Student: The binder covers a surface of strands, with adjoining loops and a bit of helix, on acetolactate synthase from Pseudomonadota.

The target, possibly one domain of the protein, is: MSTLPSRPAASARPPTACFSVHAVAEPAVMPRVLEHFAKRGFVPTAWHSLVETATGELTIDLQVEGLDMELAQVIAASLRQIVSVETVLMSEKRVALTA

The starting nanobody is: EVQLVESGGGVVQPGGSLRLSCAASGFTFNTRFMYWYRQAAGIERELIASIFRNGRPNYVKSVKGRFTISRDNSENTMYLQMNSLRAEDTGLYYCAKREFYYDDSSFYDLEVKYYWGQGTLVTVSS

Predicted starting complex, target first:
């Protein structure tokens, strides 16, 4: 029926922001991305990165619990200004509910 | 509305040189990674070179040292200088850009769309 994770706890959960960042695989990129969250007092609650060695590109998929969508859009805009970054996608994490 | 137009292909002898151009419009060129692909008959398109926002290039092994990718952000144009051409370099050369998006039905599935030019034919033959 659904390929999403099992249902979460009750509806009082704060929103979770999801980010996908596509960039050049340079050592400074991940610290620079992380700094934009740290300076605002957020710790990413999930972080997965992958280097495609054939192309020299880096993908970062991260989540931040408790980050509202308005601020998440501000952060995404800031990340897009990093010269090593090509694309930043941001969306609200949705959790499928089973019937 | 995204348009990519390749030019500069032709017929050359082995050891010769060609310079390809890709004129881009309909998007913010200077923020995008840009790519050259090529396609030989009966083979899937293969990535051969890419160029990042800051002009830093990346090459596959088969063309490294012979091809030079570059960009002119003020002219919205990418180039491929091809030197020491070989018969196996024969094919249709495409410039490309990518656009990433989240699939509407799944917030965990990253999708990619490629935009291609029409291609420019390079023939290396004696």
């Amino acid at each position: 029926m659904s390929t999403l994770p099992s249902r979460p706890a009750a509806s009082a959960r704060p929103p979770t922001a999801c980010f996908s960042v596509h960039a050049v695989a340079e050592p400074a990129v991940m610290p620079r991305v992380l700094e934009h969250f740290a300076k605002r007092g957020f710790v990413p609650t999930a972080w997965h990165s992958l280097v495609e060695t054939a192309t020299g590109e880096l993908t970062i998929d991260l989540q931040v619990e408790g980050l509202d969508m308005e601020l998440a859009q501000v952060i995404a805009a800031s990340l897009r200004q990093i010269v090593s970054v090509e694309t930043v996608l941001m969306s609200e994490k949705r959790v499928a509910l089973t019937a | 509305e995204v348009q990519l137009v390749e030019s500069g292909g032709g017929v050359v002898q082995p050891g010769g040189s060609l310079r390809l151009s890709c004129a881009a419009s309909g998007f913010t060129f200077n923020t995008r990674f840009m790519y050259w692909y090529r396609q030989a008959a009966g083979i899937e398109r293969e990535l051969i070179a890419s160029i990042f926002r800051n002009g830093r290039p990346n090459y596959v092994k088969s063309v490294k040292g012979r091809f030079t990718i570059s960009r002119d952000n003020s002219e919205n144009t990418m180039y491929l200088q091809m030197n020491s051409l070989r018969a196996e370099d024969t094919g249709l050369y495409y410039c490309a850009k990518r656009e990433f998006y989240y699939d509407d039905s799944s917030f965990y599935d990253l999708e990619v769309k490629y935009y291609w030019g029409q291609g420019t034919l390079v023939t290396v033959s004696s």

How should I read the trials?

Tutor: Every structure and binding outcome here comes from computation, with no experimental measurement behind it. Each trial is compared with the parent sequence, the best design so far. Numbering runs sequentially along each chain, without an antibody scheme.

Student: What happens with leucine in place of Ser50, a CDR2 residue that just grazes the target's Thr55?

Tutor: Computed binding goes down sharply, and no reliable pose emerges. There may be too little room for leucine.

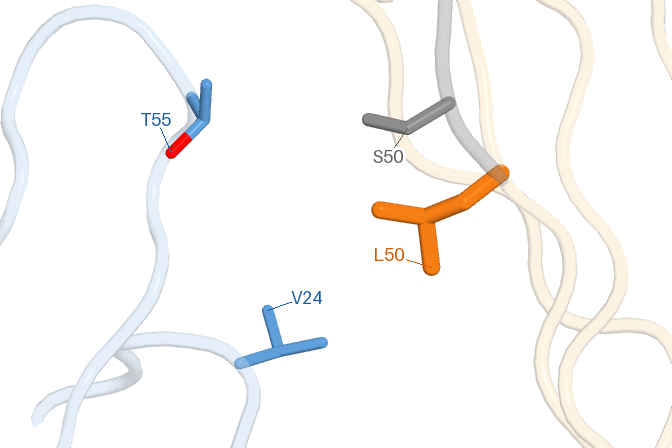
Leucine (orange) in place of Ser50 (gray), with target Val24 and Thr55 (blue). Each close-up shows one of several predicted models, with close polar atoms joined by dashes; only those that persist from model to model count as bonds in the text.

Student: And arginine in place of Phe33? This CDR1 residue rests against target Ala23, Val24, Glu57 and Glu86, with a backbone hydrogen bond to Glu86.

Tutor: Computed binding goes far down, leaving the pose uncertain. Despite the nearby acids, a flexible, charged side chain probably cannot replace the ring's packing.

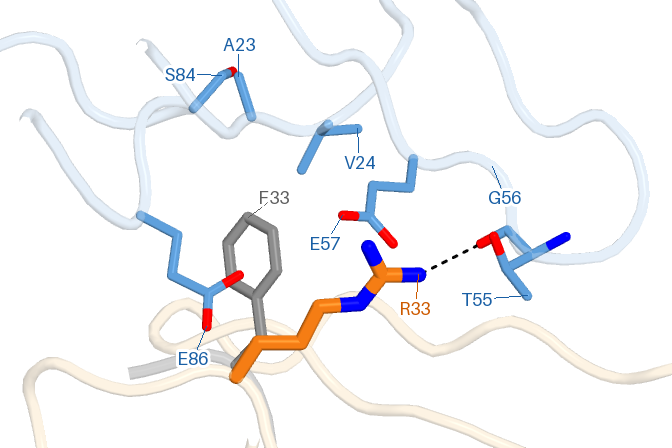
Arginine in place of Phe33, with target Ala23, Val24, Glu57 and Glu86.

Student: Arg56 in CDR2 forms a salt bridge with target Glu26. What about glutamate in its place?

Tutor: That sends computed binding down. Binder Phe107 gains contacts with target Ser91 and Glu92, but the new glutamate sits near Glu26, so repulsion likely replaces attraction.

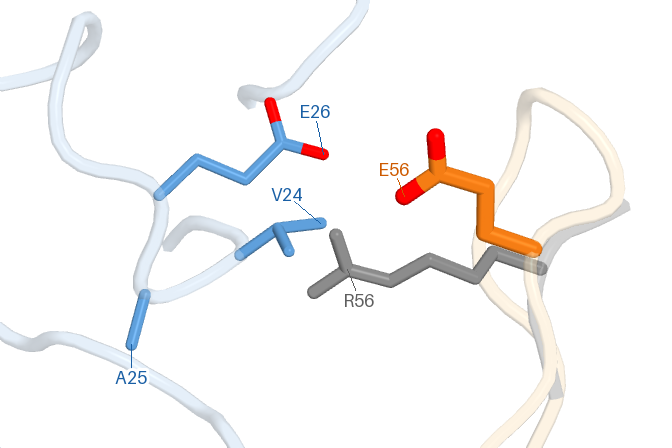
Glutamate in place of Arg56, with target Val24, Ala25 and Glu26.

Student: Suppose we combine tyrosine in place of Phe33, beside target Val24, with lysine in place of Arg56, the partner of target Glu26?

Tutor: Computed binding goes down, with no dependable pose. Both swaps are chemically conservative, and their effects cannot be separated.

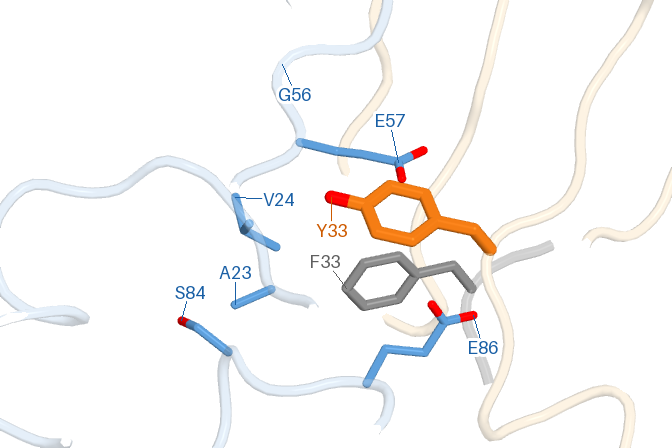
Tyrosine in place of Phe33, with target Ala23, Val24, Glu57 and Glu86.

Student: In CDR3, how about tyrosine in place of Arg98, which makes a salt bridge with target Glu57?

Tutor: Computed binding goes down a long way. The binder cannot be placed with confidence, but losing the charge pair is a plausible cause.

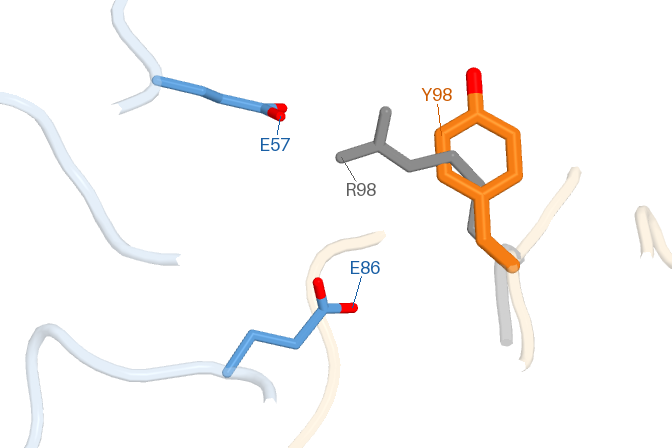
Tyrosine in place of Arg98, laid onto the parent's pose, with target Glu57 and Glu86.

Student: Binder Tyr102 hydrogen-bonds to the backbone of target Ser20 and lies along Leu89, Met90 and Ser91. What does proline do in its place?

Tutor: Computed binding goes down, and the pose is unresolved. Proline lacks the aromatic ring and hydroxyl, and may also distort the loop.

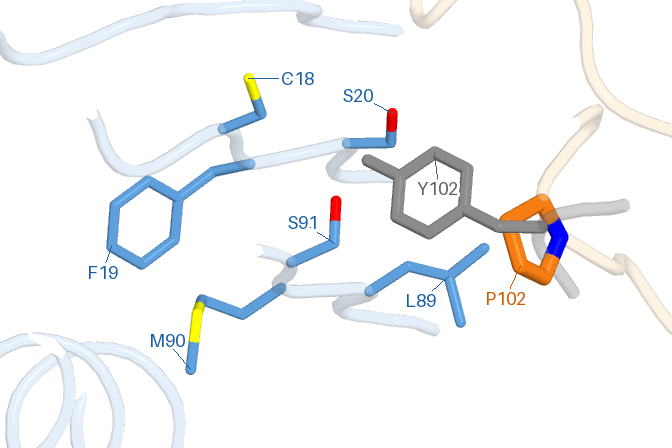
Proline in place of Tyr102, with target Ser20, Leu89, Met90 and Ser91.

Student: What about aspartate in place of Phe52, which leans on target Val24 and Glu57?

Tutor: Computed binding goes down steeply. Without a trustworthy pose, I can only infer that the swap removes nonpolar packing and brings negative charge toward Glu57. The starting design remains the parent sequence.

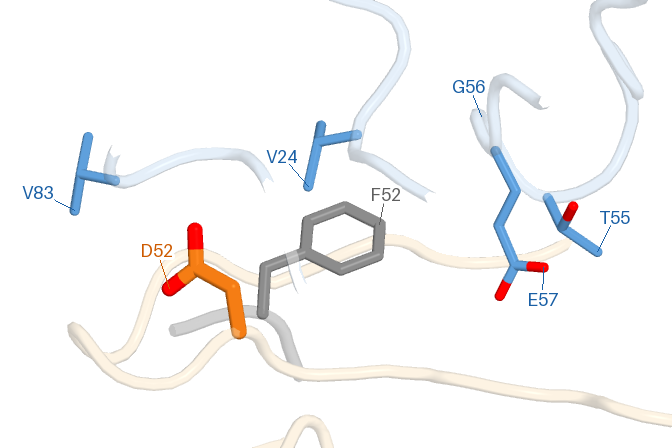
Aspartate in place of Phe52, with target Val24 and Glu57.

Student: And tyrosine in place of Phe100, which touches target His22 and Thr87?

Tutor: Computed binding goes up, and this swap enters the parent sequence. Tyrosine stays against His22 and adds a hydrogen bond to it, which may help. Changes elsewhere could contribute too: binder Arg98 gains a salt bridge with target Glu52, Tyr102 settles against target Ser20, and Tyr108 hydrogen-bonds to the backbone of target Lys93.

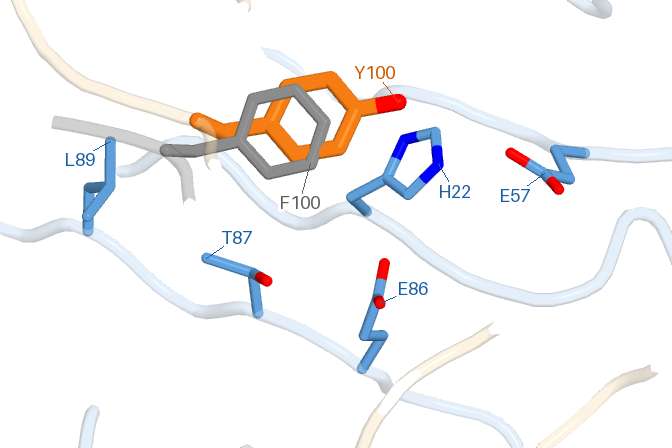
Tyrosine in place of Phe100, with target His22 and Thr87.

Student: Next come phenylalanine in place of Asn58 and valine in place of Leu110. Asn58 hydrogen-bonds to the target backbone at Ala54 and Thr55, while Leu110 touches target Ser20. What follows?

Tutor: Together they bring computed binding up, and both are kept. Phe58 covers target Ala54, Thr55 and Gly56, and Val110 meets target Leu89. The recently gained His22 hydrogen bond and Glu52 salt bridge disappear. Better packing may outweigh the lost polar contacts, though neither swap can be credited alone.

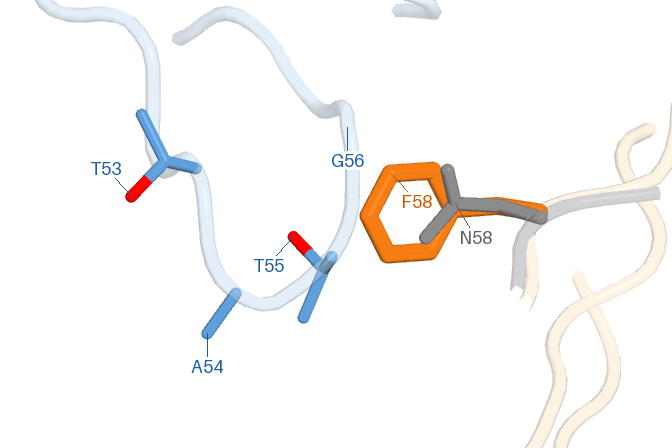
Phenylalanine in place of Asn58, with target Ala54, Thr55 and Gly56.

Student: What about arginine in place of Tyr100, now resting on target His22 and Thr87?

Tutor: Computed binding goes down. Arginine touches and hydrogen-bonds to His22 but loses Thr87, suggesting that an aromatic ring matters more here than the hydrogen bond alone.

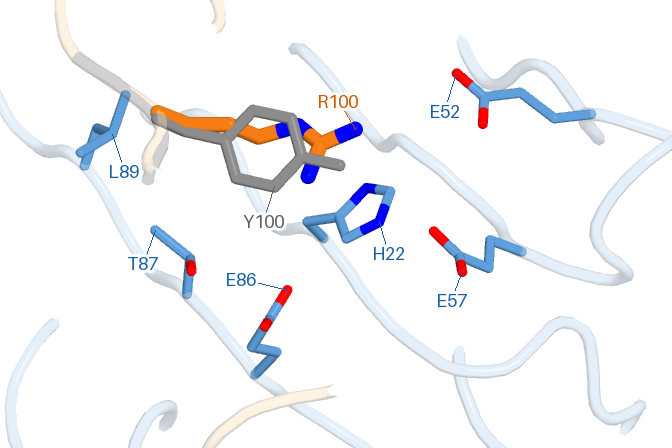
Arginine in place of Tyr100, with target His22 and Thr87.

Student: And alanine in place of Tyr102, which spans target Ser20, Leu89, Met90 and Ser91?

Tutor: With that swap, computed binding goes down. Alanine only brushes Leu89, and binder Phe107 and Tyr108 lose contacts, although Asp104 gains a backbone hydrogen bond to target Arg94. As with proline, the loop probably misses tyrosine as an anchor.

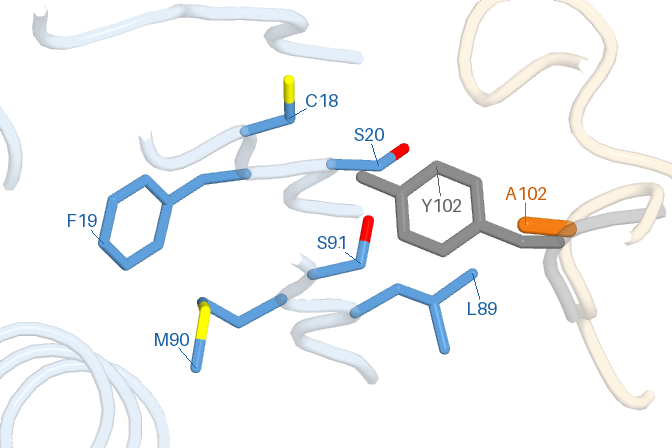
Alanine in place of Tyr102, with target Ser20, Leu89, Met90 and Ser91.

Student: How does histidine fare in place of Phe33, whose ring contacts target Ala23, Val24, Glu57 and Glu86?

Tutor: It takes computed binding down. Of those partners only Glu86 remains, backbone hydrogen bond included. A smaller, more polar ring seems to fill this patch less well.

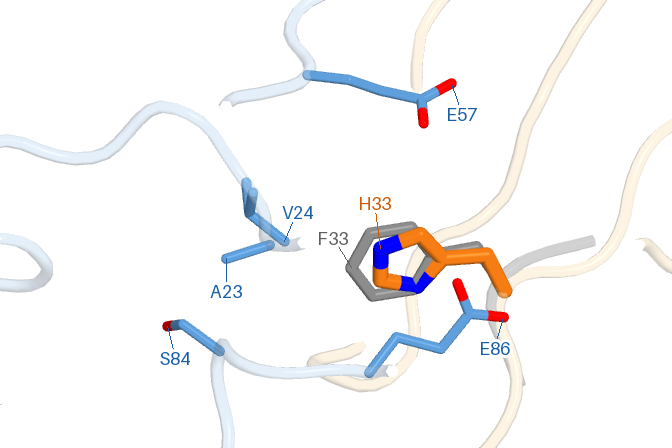
Histidine in place of Phe33, with target Ala23, Val24, Glu57 and Glu86.

Student: What about proline in place of Tyr108, which sits against target Cys18 and Lys93?

Tutor: Computed binding goes up, so proline joins the parent sequence. It makes no lasting target contact itself. Binder Asp104 gains a salt bridge with target Arg94, while Tyr102 loses its packing against target Ser20. Proline may favor a useful loop shape, but the contacts do not establish that.

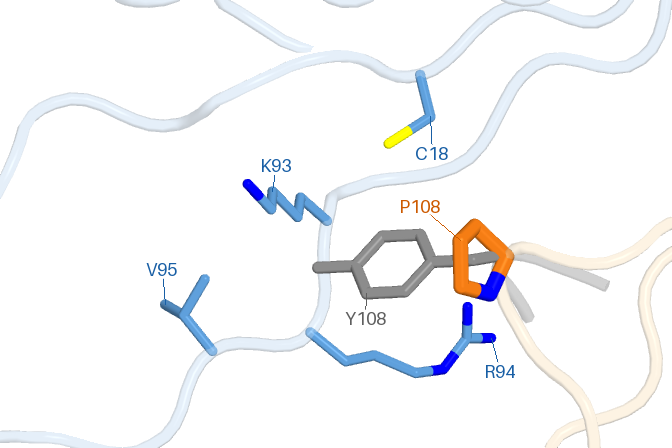
Proline in place of Tyr108, with target Cys18, Lys93 and Arg94.

Student: And tyrosine in place of Phe52, still against target Val24 and Glu57?

Tutor: Computed binding goes down. Tyrosine touches target Val24, Glu26, Val83 and Ser84 and hydrogen-bonds to Glu26. However, binder Asn54 loses its own bond to Glu26, neither this ring nor Phe33 rests on Glu57 any longer, and Tyr102 loses its bond to target Ser20. The hydroxyl may disrupt more than it adds.

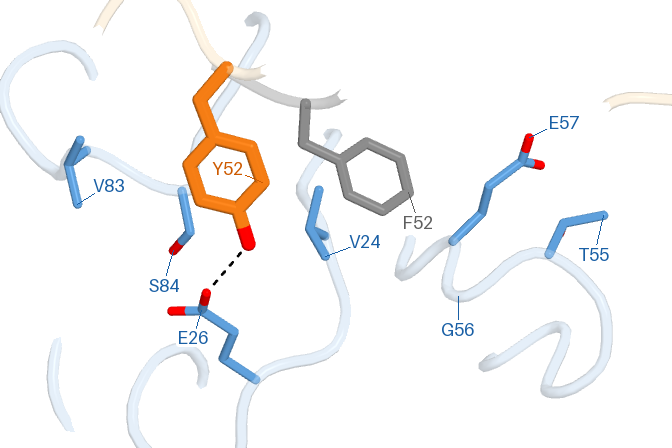
Tyrosine in place of Phe52, with target Val24, Glu26, Glu57, Val83 and Ser84.

Student: What does valine do in place of Tyr100, the ring over target His22 and Thr87?

Tutor: Here computed binding goes down. Valine keeps only His22, probably because it is too short to cover both.

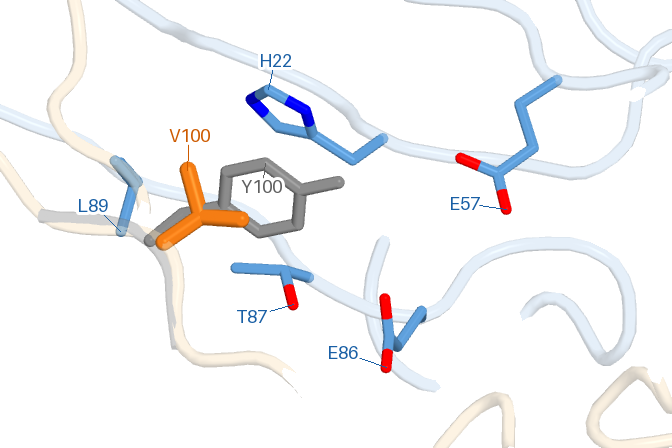
Valine in place of Tyr100, with target His22 and Thr87.

Student: In this parent sequence, what happens with tyrosine in place of Arg98, still paired with target Glu57?

Tutor: Computed binding goes down in this setting too. Tyrosine scarcely reaches target Glu86 and the salt bridge is gone, which supports a role for the positive charge.

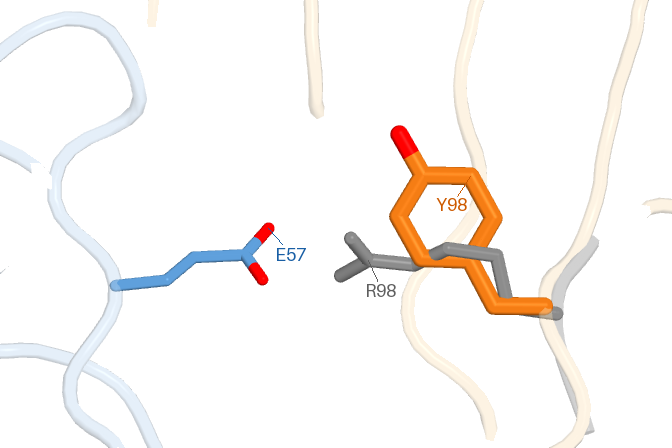
Tyrosine in place of Arg98, with target Glu57.

Student: Which design comes out best overall?

Tutor: The one carrying Phe58, Tyr100, Pro108 and Val110. Its computed binding is far above the starting design's, and its interface is predicted with confidence.

Its sequence is: EVQLVESGGGVVQPGGSLRLSCAASGFTFNTRFMYWYRQAAGIERELIASIFRNGRPFYVKSVKGRFTISRDNSENTMYLQMNSLRAEDTGLYYCAKREYYYDDSSFPDVEVKYYWGQGTLVTVSS

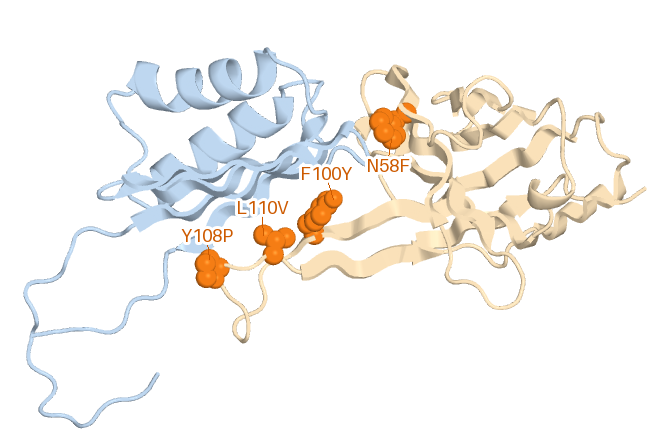
The final complex, with the target pale blue, the binder pale orange and the changed side chains as orange spheres.

Student: So what does this target want from a binder?

Tutor: The predictions favor phenylalanines at binder positions 33 and 52, against target Val24 and Glu57, and arginines at 56 and 98, paired with target Glu26 and Glu57 respectively. They also favor tyrosine at 100, over target His22 and Thr87, and at 102, reaching from target Ser20 to the strand around Met90. Binder Arg32, Tyr35 and Arg53 supply further modelled hydrogen bonds, though no trial tests them.

Phe58 and Val110 are favored as a pair, and proline suits position 108, perhaps by shaping CDR3.

The predictions argue against leucine's bulk at binder position 50, acids at 52 or 56, more polar replacements for Phe33 or Phe52, and giving up the charge at 98 or the aromatic rings at 100 and 102. An added hydrogen bond appears to be a poor trade when it costs those rings their established contacts.